Minibinder variants against a bacterial DUF4365 protein

The target is a bacterial DUF4365 domain-containing protein. Its site spans helices, strands and loops, and mixes charged, polar and nonpolar side chains.

Target sequence: MGTLNEGSLHAALKEHYAQPGDDFEVPLDGFVIDIMRDRSGPAELLIEIQTSSFASMGSKLDRVLESHRVLLVHPIAVITVLERDGKRRKSPKRGSLLSIFDELVSMPTLLDHPNLTLDVVLVNATKRQEHDAKVRRGRGGWRTVDRRLDDIVETRRFGGVDDLASLLPAKLPAQFTTKDLADAMACRRDVAQQIAYCFRAAAIFDQIDRTRAGIIYRRTD

Starting minibinder, 67 residues: MRMIGNFSEEDLERKYDGMNPEAAKRFLRAIADMRNSQAGGDIYYEADIRQNNDEVTFDIRERERER

All structures and changes in binding here are computed rather than measured. Each design mutates the best binder so far, called the reference, and is compared with it.

1. A23->E replaces a helix 2 alanine that rests against target A55 and S56. Computed binding goes down, and the start remains the reference. The variant cannot be placed reliably, but a long, charged side chain probably fits poorly in such close quarters.

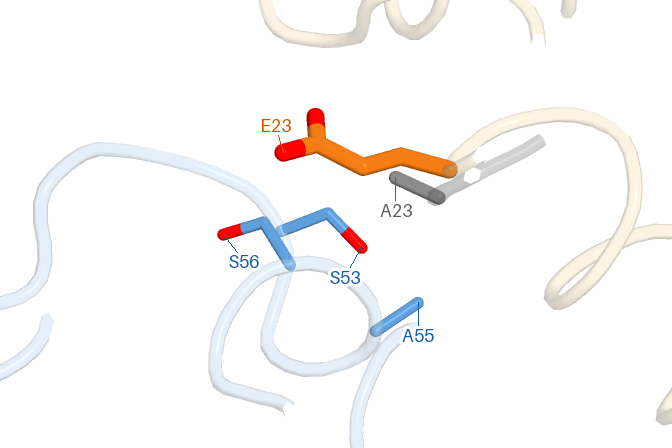
A23->E beside target S53, A55 and S56, with the old side chain gray, the new one orange and target residues blue. The close-ups each come from a single predicted structure, whose polar contacts are dashed; the text follows the consensus of the predictions, so the two can differ.

2. K15->L changes a helix 1 lysine that grazes target D102 and E103. The result is a predicted loss, so lysine stays. No dependable pose emerges; leucine may give up a useful attraction to this acidic patch.

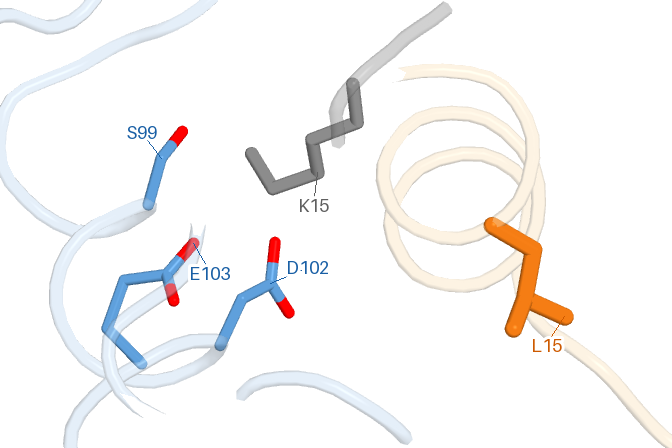
K15->L, laid onto the reference pose, near target S99, D102 and E103.

3. M34->L/S37->E alters helix 2, where the methionine lies against target Q194 and Y197 and the serine also meets Y197. The pair ranks lower and is dropped. Its placement is uncertain, and either the branched leucine or the added charge could disturb packing around the target tyrosine.

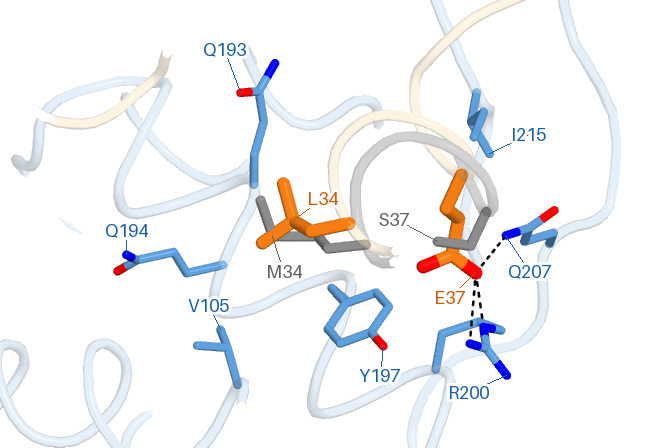
M34->L/S37->E with target Q193, Q194, Y197 and R200.

4. N20->H swaps a loop asparagine that has no lasting contact with the target. Predicted affinity is about the same, and the reference stands. The pose shifts and binder F7 meets target D102, but the histidine finds no steady partner, which may explain the flat result.

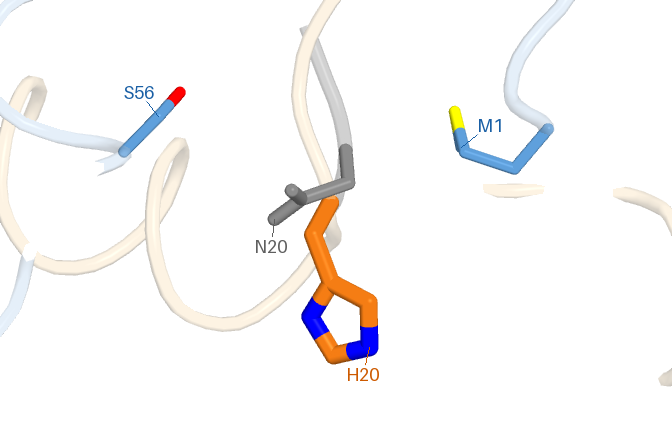
N20->H with target M1 and S56.

5. F27->Y adds a hydroxyl to a helix 2 ring in light contact with target A55, D102, V105 and S106. The modelled interaction gets stronger, making this the new reference. The tyrosine packs against target D102 and hydrogen-bonds to it. The hydroxyl likely gives a loosely seated ring a polar anchor while preserving its bulk.

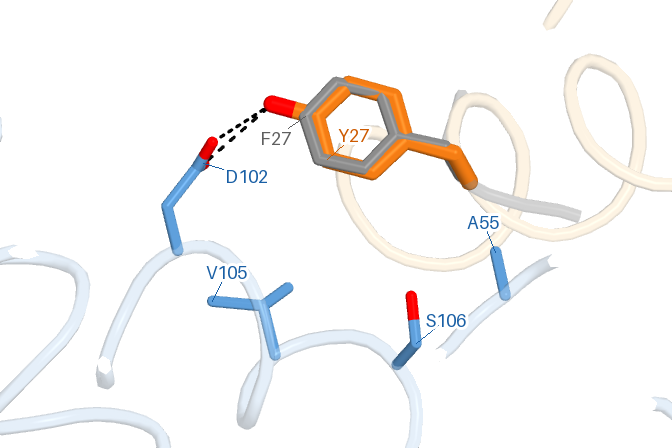
F27->Y among target A55, D102, V105 and S106.

6. M34->F/Q38->D changes the methionine lying on target Q194 and Y197, and a glutamine one turn along helix 2. That glutamine hydrogen-bonds to the backbone of target Q193, touches target I215 and bonds through its own backbone to target R210. A large predicted loss follows, and neither mutation is kept. There is no reliable pose to inspect. The rigid ring may crowd the target helix, or aspartate may be too short to replace glutamine.

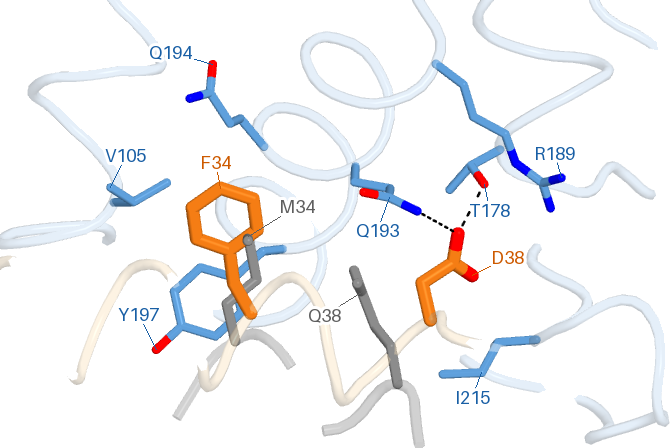
M34->F/Q38->D with target Q193, Q194, Y197 and I215.

7. G41->E puts a side chain on a loop glycine with no stable target contact. Computed binding holds level, so the reference is unchanged. The glutamate also lacks a partner and presumably faces solvent in this pose.

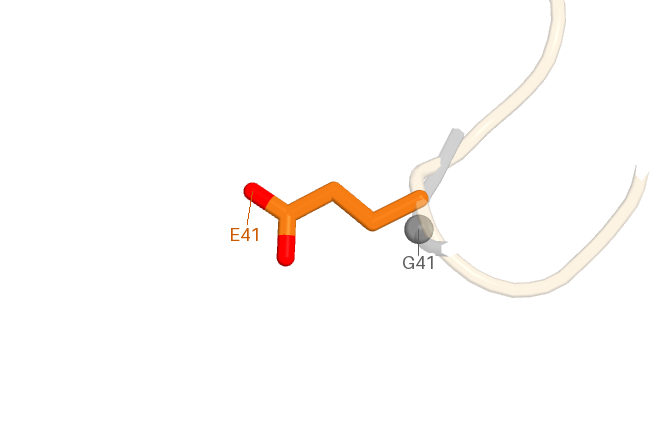
G41->E, with no target residue near enough to draw.

8. Y16->I replaces a helix 1 tyrosine that leans on target S53. Predicted affinity is much higher, and this design becomes the reference. The isoleucine makes no steady target contact, but the pose shifts. Binder D17 trades its salt bridge with target R147 for one with R139, and binder Y27 now packs against target V105. Binder Q38 loses its contacts with target R210 and I215. The benefit seems indirect: removing the bulky ring may let the binder settle into a better position.

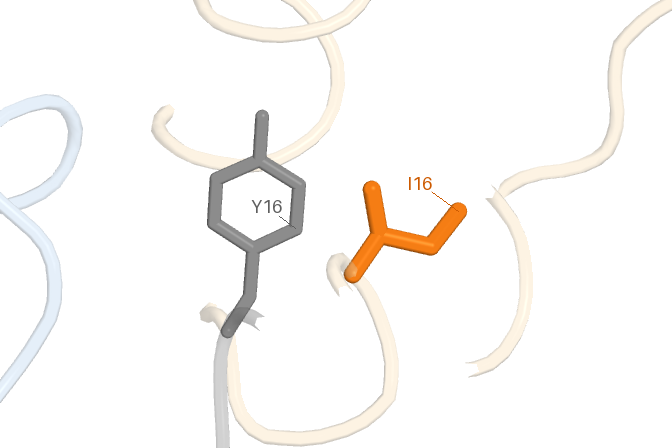
Y16->I, with the old binder laid onto the new pose and no target residue near enough to draw.

9. R35->L/G41->E changes a helix 2 arginine without a steady target partner, and the loop glycine, whose backbone now hydrogen-bonds to that of target T211. Computed binding goes up, and both mutations join the reference. The leucine only brushes target Q193, while the glutamate keeps the backbone bond and lies against target R210, T211 and R212. Binder N6 gains contact with target R189 and D190, and binder F7 with target Q193, though binder D17 loses its packing against target R139. Unlike in design 7, the glutamate sits between target arginines, which plausibly suits its charge. Still, neither mutation is tested alone in this pose.

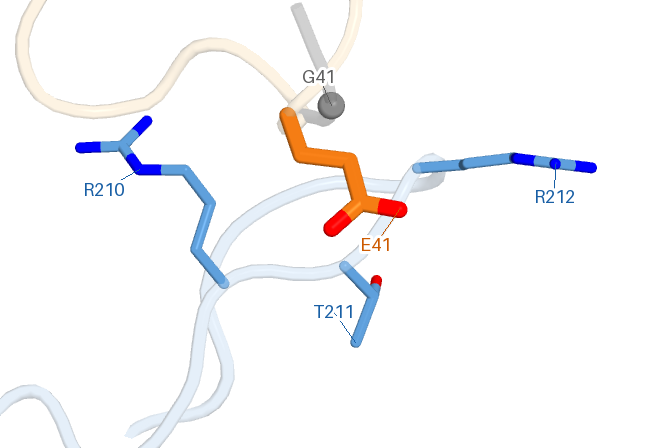
G41->E beside target R210, T211 and R212.

10. E13->R reverses the charge of a helix 1 glutamate salt-bridged to target R137. The design ranks about the same and is set aside. The arginine holds no target contact, binder D11 loses its salt bridge to target K93, and binder K15 gains packing against target D102. The lost bridges may be worth little, or the new contact may offset them.

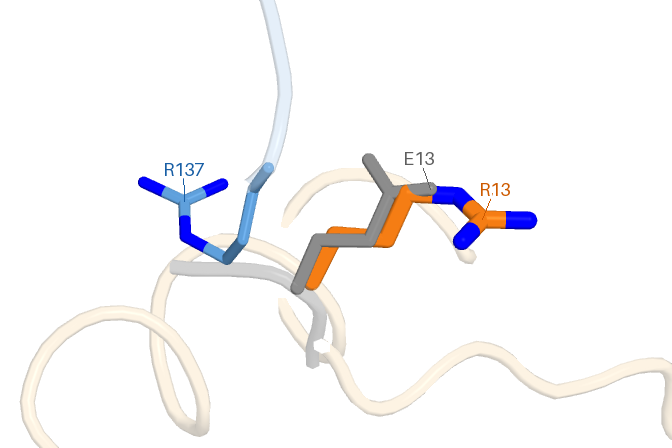
E13->R near target R137.

11. D42->N neutralizes a loop aspartate that touches target R212 and forms a salt bridge with it. Predicted affinity hardly moves, and aspartate stays. Asparagine keeps the packing without the bridge, suggesting that this charge contributes little.

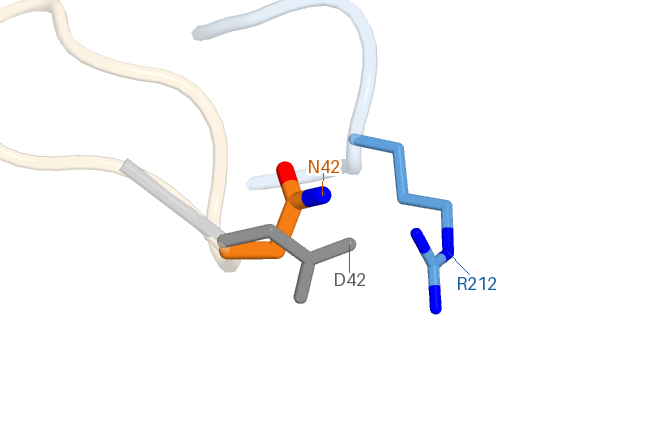
D42->N next to target R212.

12. A30->R lengthens a helix 2 alanine that skims target V105, S106 and Y197. The modelled interaction is about as strong as before, so the mutation is not adopted. Arginine packs against target S106, but binder Y27 loses contact with target V105, and binder D11 its bridge to target K93. These changes may cancel out.

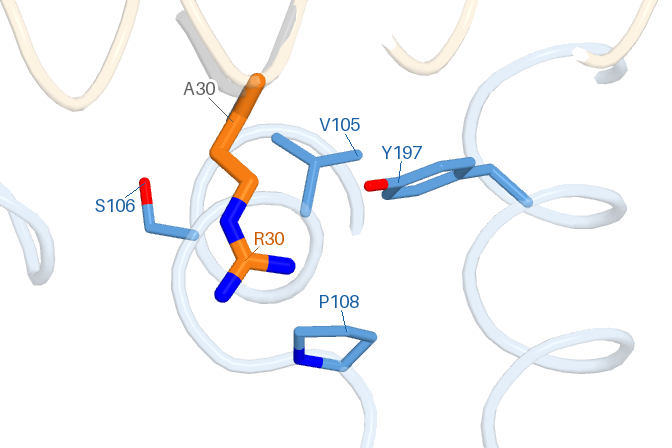
A30->R among target V105, S106, P108 and Y197.

13. E10->Y/M34->F replaces a helix 1 glutamate with no regular target contact, and the methionine now seated on target Q193, Q194 and Y197. Computed binding goes down sharply, and the pair is discarded. The tyrosine just reaches target R137, while the phenylalanine keeps methionine's partners and adds target V105. Binder M19 and R26 gain contacts, but binder N6 loses its packing against target R189, and binder F7 against target D190 and Q193. The phenylalanine may push that binder loop away. It also appears in design 6, which makes it the main suspect, although it is never tested alone.

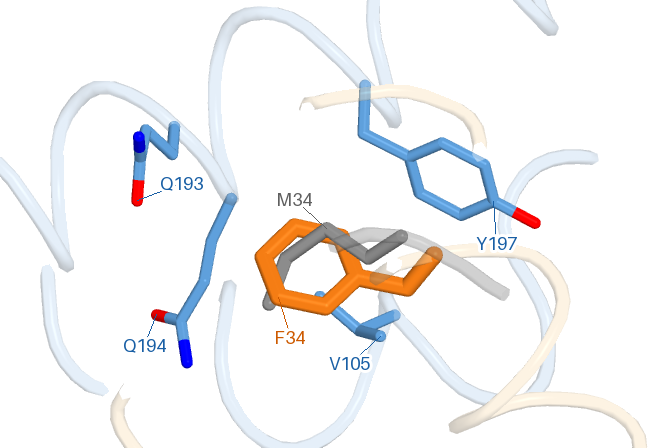
M34->F with target V105, Q193, Q194 and Y197.

14. F7->I/E9->A trims a loop phenylalanine resting on target D190, Q193 and Q194, and a helix 1 glutamate at the edge of target R137. There is no clear predicted gain or loss, and the reference holds. Isoleucine only grazes target D190 and Q193, alanine has no steady contact, and binder D11 loses its bridge to target K93. The contacts do not explain why this costs so little.

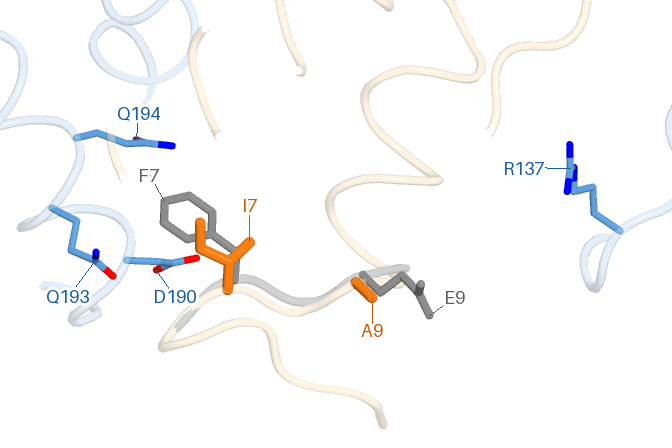
F7->I/E9->A with target R137, D190, Q193 and Q194.

15. M34->V shortens the methionine packed against target Q193, Q194 and Y197. Predicted affinity is essentially unchanged, and methionine is retained. Valine contacts target V105, Q193 and Y197. Binder A30 and S37 gain packing against target V105 and Y197, respectively, and binder Q38 hydrogen-bonds to target Y217, while binder F7, D11 and Y27 lose contacts. A smaller side chain may let this part of helix 2 sit closer, at some cost elsewhere.

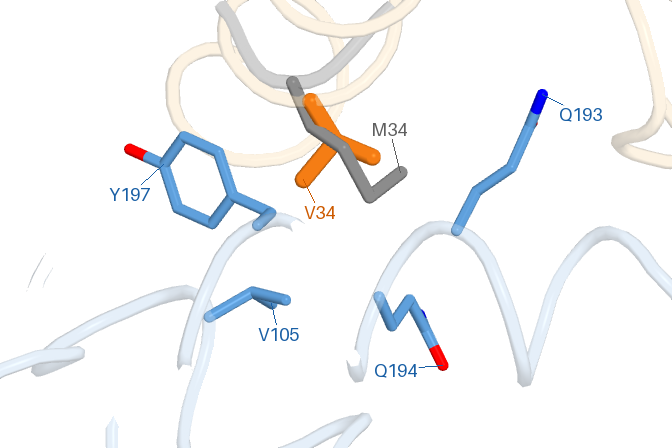
M34->V with target V105, Q193, Q194 and Y197.

The best overall is design 9, which carries Y16->I/F27->Y/R35->L/G41->E. It ranks far higher than the start, and its interface is predicted with confidence.

Final sequence: MRMIGNFSEEDLERKIDGMNPEAAKRYLRAIADMLNSQAGEDIYYEADIRQNNDEVTFDIRERERER

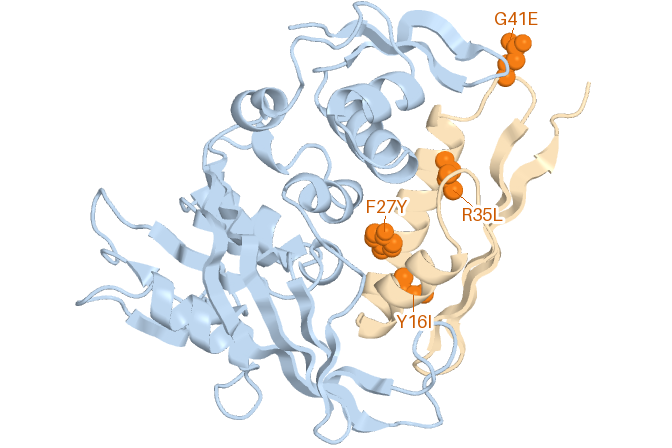
The final complex, with the target pale blue, the binder pale orange and side chains that differ from the start as orange spheres.

The predictions favor an interface built along binder helix 2: a small residue at 23 against target A55 and S56, and tyrosine at 27 bonded to target D102. Methionine or valine at binder 34 suits target Q193 and Y197, and glutamine at 38 supplies hydrogen bonding to target Q193. On binder helix 1, they favor lysine at 15 facing target D102 and E103, and isoleucine over tyrosine at 16, apparently for the pose it allows. Glutamate at binder 41, beside target R210 and R212, is favored together with leucine at 35. The salt bridges from binder 13 and 42 each appear dispensable.

The predictions argue against glutamate at binder 23, leucine at 15 and the M34->L/S37->E pair, and most strongly against the combinations containing phenylalanine at 34.